Side-chain replacements in a nanobody designed against ribosomal protein L30

The target was the archaeal 50S ribosomal protein L30.

Target sequence: MMIAIRVRGKVGLRKGIIDTFKMLRMERSHSAVLLPENPIYRGMIKKVKDYTVFGNINDETLKELLKKRLVRKDKAEVSDKLVDKVIKNLKEGKLLKDVEEIKPVIRLHPPRGGFRGKGIKKAFKQGGVLGFRESVDELVKKMM

Starting nanobody, numbered sequentially along the chain: EVQLVESGGGLVQAGGSLRLSCVASGITFGFDYAAWYRQPPGNERDWVATIEGGETDYADSVKGRFTVSRDNAKNTLYLQMNSLEPEDTATYYCWDGDYDIWGQGTLVTVSS

Predicted starting complex, target first:
Amino acid sequence: MMIAIRVRGKVGLRKGIIDTFKMLRMERSHSAVLLPENPIYRGMIKKVKDYTVFGNINDETLKELLKKRLVRKDKAEVSDKLVDKVIKNLKEGKLLKDVEEIKPVIRLHPPRGGFRGKGIKKAFKQGGVLGFRESVDELVKKMM
Amino acid sequence: EVQLVESGGGLVQAGGSLRLSCVASGITFGFDYAAWYRQPPGNERDWVATIEGGETDYADSVKGRFTVSRDNAKNTLYLQMNSLEPEDTATYYCWDGDYDIWGQGTLVTVSS
């Protein structure tokens, strides 16, 4: 399962980046999206790679994230059954917006301990946080 | 060149209130994407509150007691802390997420 997390704010963004974030429903920092593996979403994430962290999330971290951060439209408590329904839909290639009961956004907070290394303006391979990494599980656990 | 300076820390009794300030210099408009963190003695730095574009979010332990806000004219981020508890004792840091910079911290001590 692919997850993308917006980590940079809107200061200095070009219109194309702003529009891509809008299409992804990532209009605010700390927005997270769960994406099917396909060329359209891969292309959108590539356009915003200098403002995001993305990579694989395992099933255990995904379930924990949804239990903590999923929000119902009616603001009632989120049951384990609803979380399991959402996970099933995501694994079938659907999006959060395809589940009627929930708000289609996941909001996170800045990570415990702050962003490590060379910060939010450098790529992961350069010692910063941006772009692709094989697993985002550790970062997600600090942000949820 | 860009600097954040916290102030307003000190000693306060439980149940009291305190307002922290964080002033940005070297930039015209700071804190569009910003947060407060705190580091209790002997512990790691922990997230307290976030503000972005007028939207705010808080750690569960401070909801209803703390308020983050900013004054764009003064280039200042605030943390209003009410109903303080001894567990709120920490060094408080501000962070600007657009510039990825930290202040030096201001110590808050809450006595019982």
């Amino acid at each position: 399962m692919m997850i993308a997390i917006r980590v940079r704010g809107k200061v200095g963004l070009r219109k194309g980046i702003i529009d891509t974030f809008k299409m992804l429903r990532m209009e605010r920092s700390h927005s997270a999206v769960l994406l099917p593996e396909n060329p359209i979403y891969r292309g959108m994430i590539k356009k915003v790679k200098d403002y995001t962290v993305f990579g694989n999330i395992n099933d255990e971290t995904l379930k924990e994230l949804l239990k903590k951060r999923l929000v119902r439209k009616d603001k009632a408590e989120v049951s384990d059954k609803l979380v399991d329904k959402v996970i099933k839909n995501l694994k079938e290639g659907k999006l959060l917006k395809d589940v009627e009961e929930i708000k289609p956004v996941i909001r996170l907070h800045p990570p415990r301990g702050g962003f490590r290394g060379k910060g939010i303006k450098k790529a992961f391979k350069q010692g910063g946080v941006l772009g692709f990494r094989e697993s985002v599980d550790e970062l997600v656990k600090k942000m949820m | 060149e860009v600097q954040l300076v916290e102030s307003g820390g000190g000693l306060v009794q439980a149940g009291g209130s305190l307002r922290l300030s964080c002033v940005a210099s070297g930039i015209t408009f700071g804190f569009d994407y910003a947060a407060w963190y705190r580091q209790p003695p002997g512990n790691e730095r922990d997230w307290v509150a976030t503000i972005e574009g007028g939207e705010t979010d808080y750690a569960d332990s401070v909801k209803g007691r703390f308020t983050v806000s900013r004054d764009n004219a003064k280039n200042t981020l605030y943390l209003q802390m009410n109903s303080l508890e001894p567990e709120d004792t920490a060094t408080y840091y501000c962070w600007d997420g657009d510039y990825d910079i930290w202040g030096q911290g201001t110590l808050v001590t809450v006595s019982s």

All structures and binding effects described here were predicted by computation, and none was measured.

1. The first candidate combined E55D with G97N and was predicted to bind more strongly than the starting design. In CDR2, Asp55 formed a salt bridge with target Arg107, whereas glutamate had paired with Arg28. In CDR3, Gly97 had only grazed target Ile120, but asparagine hydrogen-bonded to the target's Ser29 and Val7 backbone. Either replacement could have contributed, and both entered the template, the best design so far.

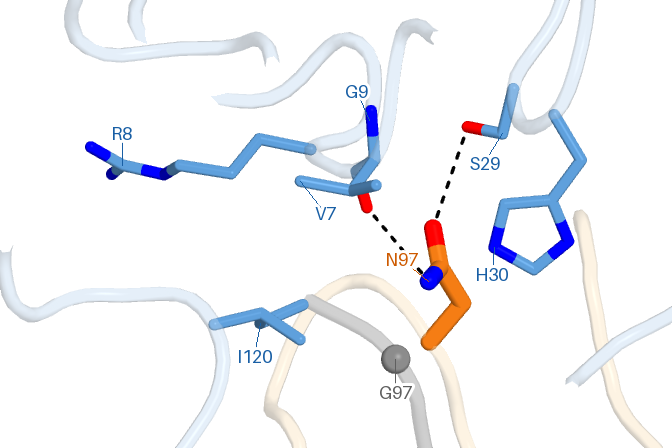
G97N beside target Val7, Ser29 and Ile120, with the old residue gray, the new side chain orange and target residues blue. Throughout, dashed lines are the polar contacts of just the one model drawn; the description keeps to bonds found in a majority of the models.

2. With G53P in CDR2, predicted affinity rose. Proline, like glycine, made only marginal contact with target Arg28, and binder Glu52 stopped packing against that arginine. The contacts did not explain the gain, although proline may have stiffened the loop in a useful shape. The replacement was carried forward.

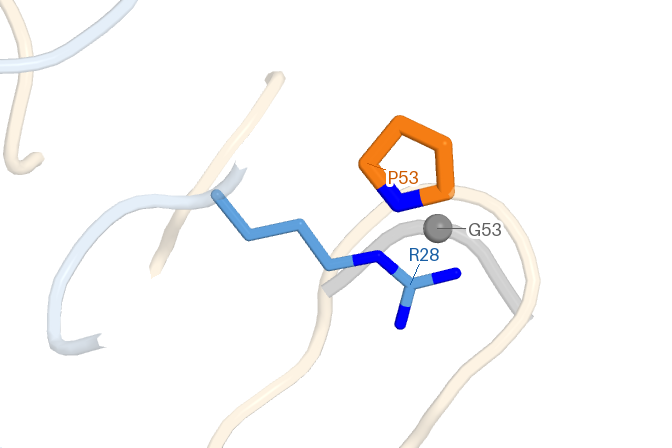
G53P next to target Arg28.

3. The CDR3 pair N97K and Y99F was predicted to be neutral. Lys97 kept the hydrogen bond to the target's Val7 backbone, bonded to His30 in place of Ser29, and lay against all three residues and Gly9. Binder position 99 stayed at the fringe of target Lys121. The extra packing brought no evident advantage, and the template was unchanged.

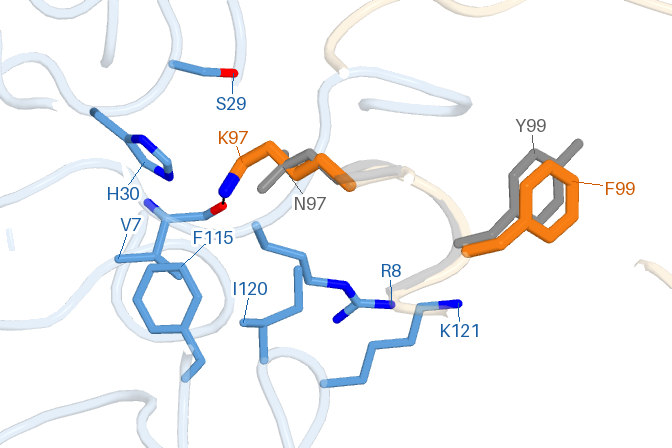
N97K and Y99F with target Val7, Ser29, His30 and Lys121.

4. Introducing Y33L and A35R into CDR1 made the candidate far less likely to bind, by the model. Tyr33 had rested against target Ser29, His30 and Pro110 and hydrogen-bonded to His30, while Ala35 had just reached Pro110. The candidate could not be placed reliably, so its contacts were unknown, and it was discarded. Loss of the aromatic ring and crowding by arginine were both plausible causes.

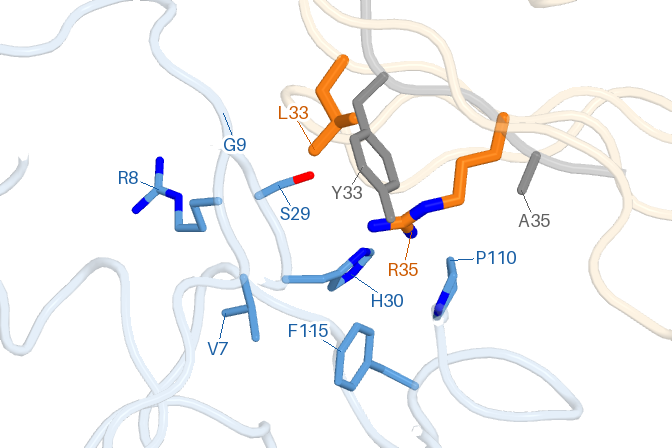
Y33L and A35R with target Ser29, His30 and Pro110.

5. D98W in CDR3 was predicted to be strongly deleterious. Aspartate had touched target Val11, hydrogen-bonded to the Lys10 backbone and used its own backbone to bond with Lys121. Tryptophan covered target Gly9, Lys10 and Val11 but made neither bond, suggesting that aromatic bulk was a poor substitute for polar contacts here. The template kept Asp98.

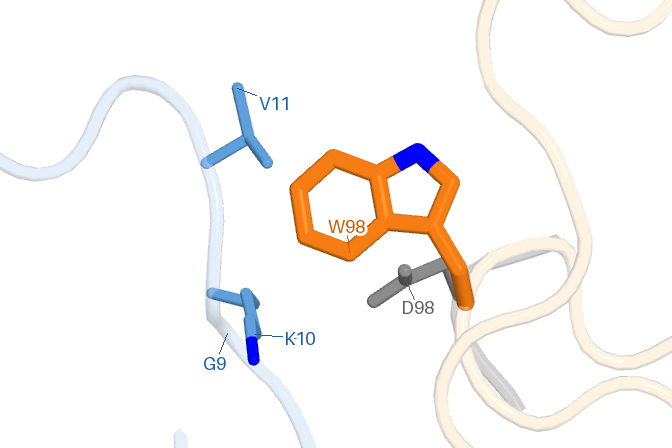
D98W beside target Gly9, Lys10 and Val11.

6. A candidate carrying D32E and D98Q was expected to be a stronger binder. In CDR1, the longer Glu32 settled against target Lys10, which aspartate had scarcely reached, plausibly helped by their opposite charges. Gln98 gave up the bond to the Lys10 backbone but preserved the contacts with target Val11 and Lys121. Elsewhere, binder Asp46 lost its salt bridge to target Arg112. Both replacements joined the template, their separate contributions unresolved.

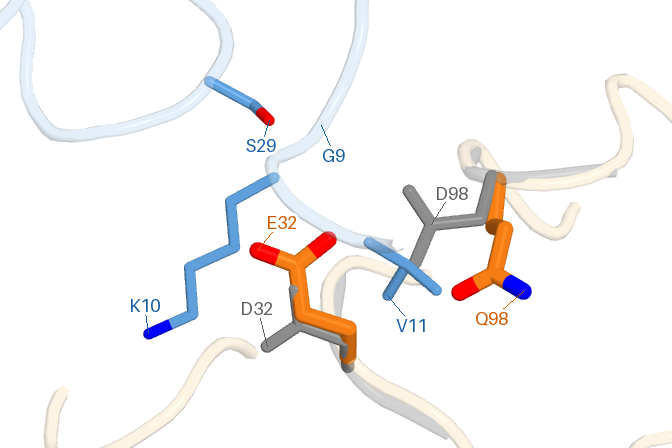
D32E and D98Q near target Gly9, Lys10 and Val11.

7. Predicted affinity fell with D55G. Binder Asp55 had formed salt bridges with both Arg28 and Arg107 of the target, whereas glycine made no lasting contact. A carboxylate therefore appeared to suit this basic patch, and the aspartate was retained.

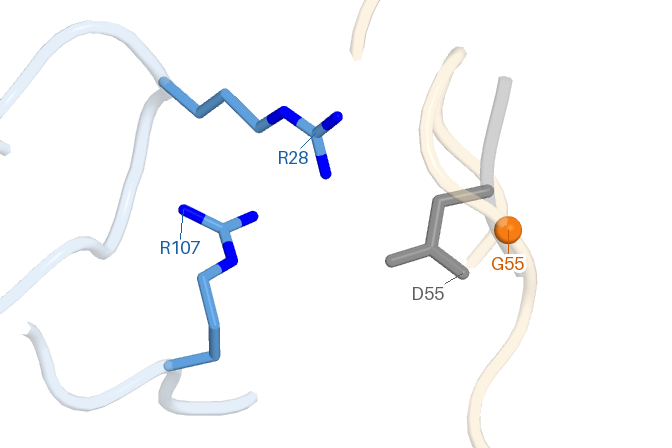
D55G with target Arg28 and Arg107.

8. The reversion N97G was predicted to be highly deleterious. Glycine lost the hydrogen bond to the target's Val7 backbone and merely brushed Ile120. Packing also disappeared between binder Tyr33 and target Pro110, and between binder Trp95 and target His30. Asn97, which stayed in the template, thus seemed both to anchor CDR3 and to support the surrounding aromatic contacts.

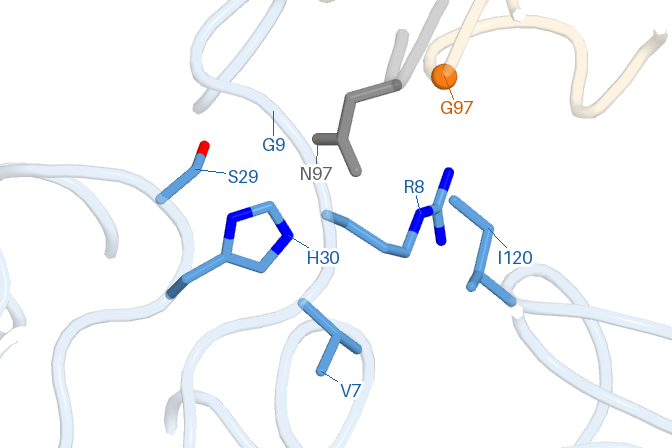
N97G among target Val7, Ser29, His30 and Ile120.

9. Together, F29N and Y99E left predicted affinity about the same. In CDR1, Asn29 largely surrendered the packing that phenylalanine had made against target Val11. Glu99 formed a salt bridge with target Lys121, which tyrosine had only skimmed. The effects may have cancelled, or both may have been small, and neither replacement was adopted.

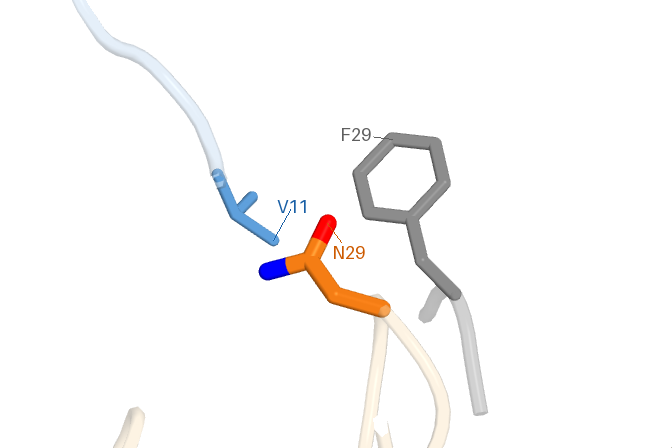
F29N beside target Val11.

10. Pairing D57Q with Y99E was predicted to be neutral. In CDR2, position 57 exchanged a salt bridge with target Arg69 for hydrogen bonds to that residue and the Leu108 backbone. Glu99 again paired with target Lys121, while binder Gln98 lost its bond to Lys121 and gained one to the target's Lys10 backbone. This looked like an even trade of polar contacts, and the template stood.

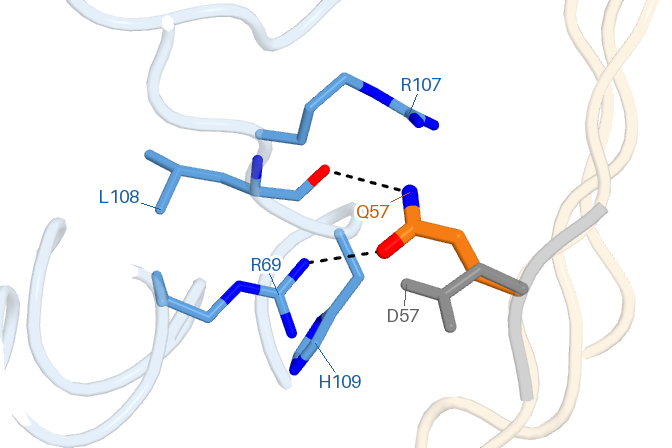
D57Q near target Arg69 and Leu108.

11. With Y33M and D57Q, the candidate was expected to be a weaker binder. Methionine still touched target His30 but lacked tyrosine's hydrogen bond to it and its packing against Ser29 and Pro110. Gln57 made the same contacts as in the preceding neutral candidate, so the loss of Tyr33 was the likelier cause. Neither replacement was kept.

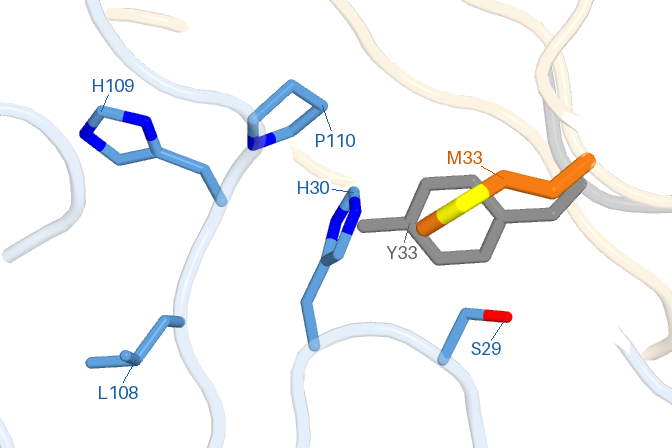
Y33M with target Ser29, His30 and Pro110.

12. When Y33W accompanied D100L, predicted affinity fell sharply. Trp33 kept tyrosine's contacts and also reached target Phe115 and the Val7 backbone. In CDR3, Leu100 lay against target Gly119 and Ile120 but lost aspartate's hydrogen bond to the Ile120 backbone. The nanobody shifted, and its Asp55 and Asp57 lost salt bridges to target Arg107 and Arg69, respectively. Local gains apparently failed to offset this wider disruption, though neither replacement could be blamed alone. Both were dropped.

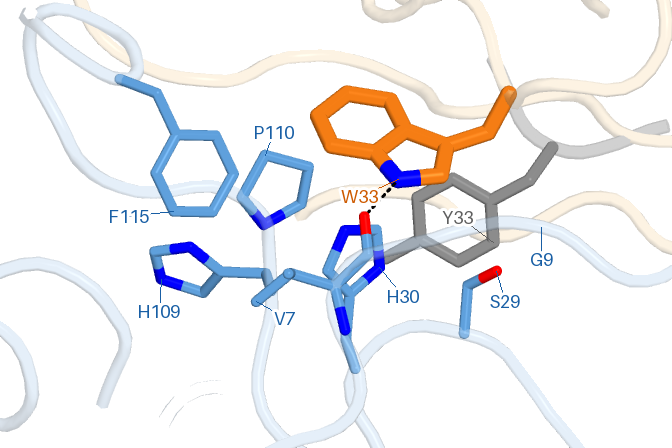
Y33W among target Val7, His30, Pro110 and Phe115.

13. The candidate with Y33W and D55S was less likely to bind, by the model. Tryptophan covered target Ser29, His30 and Pro110 without the hydrogen bond to His30, and Ser55 lost the salt bridges to target Arg28 and Arg107. Since removing Asp55 alone had been unfavorable, the decline could not be assigned to tryptophan. The template remained as it was.

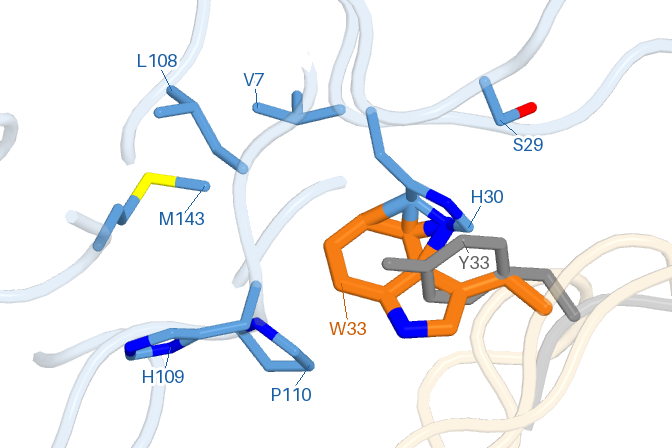
Y33W beside target Ser29, His30 and Pro110.

14. N97D produced a large fall in predicted affinity. Aspartate hydrogen-bonded to target Ser29 instead of the Val7 backbone, and binder Asp55 lost its salt bridge to target Arg28. Asparagine and lysine side chains can donate a hydrogen bond, which neither aspartate nor glycine offers, so the series suggested that the Val7 backbone needed a donor at this position. Asn97 was retained.

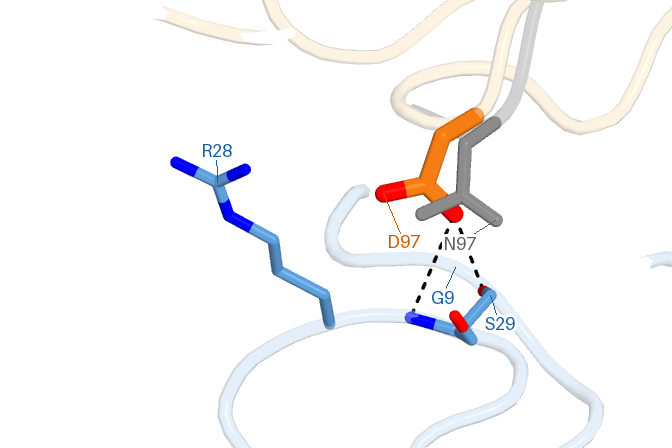
N97D near target Gly9, Arg28 and Ser29, with the old binder superimposed on the new pose.

15. Combining Y33Q with Q98Y was expected to give a much weaker binder. Gln33 hydrogen-bonded to target Ser29 and His30 but lost all the packing of the ring. Tyr98 reproduced glutamine's contacts with target Val11 and Lys121. The contacts pointed to position 33, although a cost from aromatic bulk at position 98 could not be excluded. The pair was set aside.

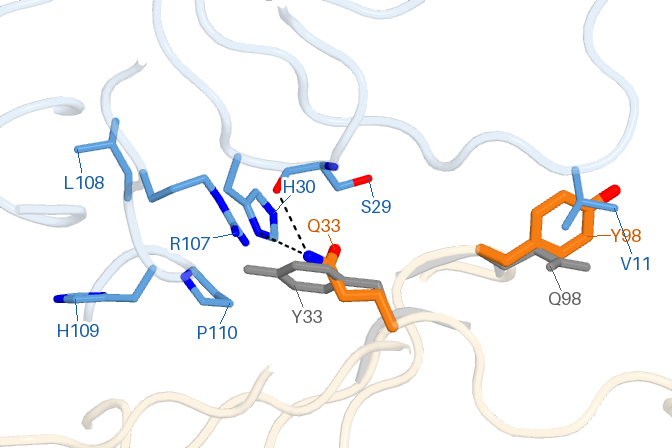
Y33Q and Q98Y with target Val11, Ser29, His30 and Pro110.

16. A35S with Y99V was predicted to be strongly deleterious. Before and after replacement, binder position 35 hardly touched target Pro110, and position 99 hardly touched target Lys121, so direct contacts did not explain the result. Binder Phe29 and Tyr33 lost their packing against target Val11 and Pro110, respectively, which may have reflected altered loop shapes. Neither replacement was adopted.

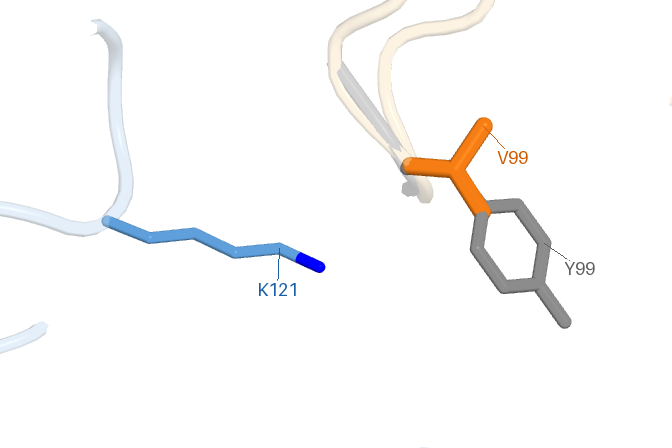
Y99V next to target Lys121.

The best design overall was candidate 6, which carried D32E, G53P, E55D, G97N and D98Q. Its interface was modelled with confidence, and it was expected to be a far stronger binder than the starting nanobody.

Final sequence: EVQLVESGGGLVQAGGSLRLSCVASGITFGFEYAAWYRQPPGNERDWVATIEPGDTDYADSVKGRFTVSRDNAKNTLYLQMNSLEPEDTATYYCWDNQYDIWGQGTLVTVSS

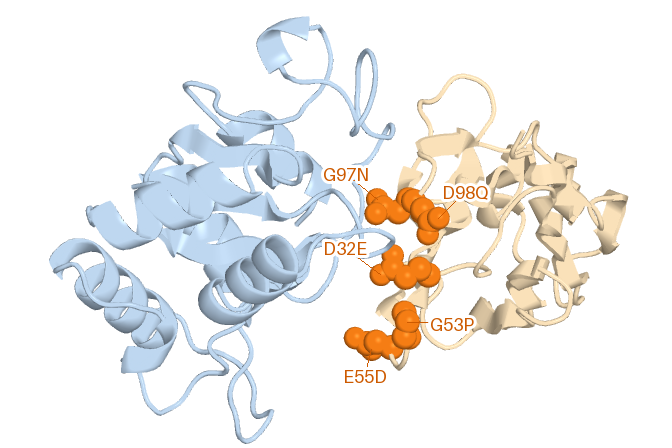
The final complex, with the target pale blue, the binder pale orange and side chains that differ from the start as orange spheres.

The predictions favored a binder with an aromatic core, precise backbone hydrogen bonds and acidic residues facing the target's arginines. In the core, binder Tyr33 and Trp95 covered target His30 and Pro110, while framework residues Tyr37, Trp47 and Trp102 lined the target stretch from His109 to Gly114. Of these, only Tyr33 was varied, always alongside another replacement, and its combination of a ring and a hydrogen bond appeared preferable.

Around that core, the model favored a hydrogen-bond donor such as asparagine at binder position 97 for the target's Val7 backbone, aspartate at 55 for Arg28 and Arg107, and proline at 53, possibly for loop shape. Binder Glu32 and Gln98 were favored as a pair beside target Lys10 and Val11, and Asp100 supplied a bond to the target's Ile120 backbone. Binder positions 29, 57 and 99 tolerated some paired replacements without gain. The predictions argued against glycine or aspartate at 97, removal of the charge at 55 and tryptophan at 98. Less certainly, because these were tested only in pairs, they also argued against replacing Tyr33, enlarging Ala35, or placing valine at 99 or leucine at 100.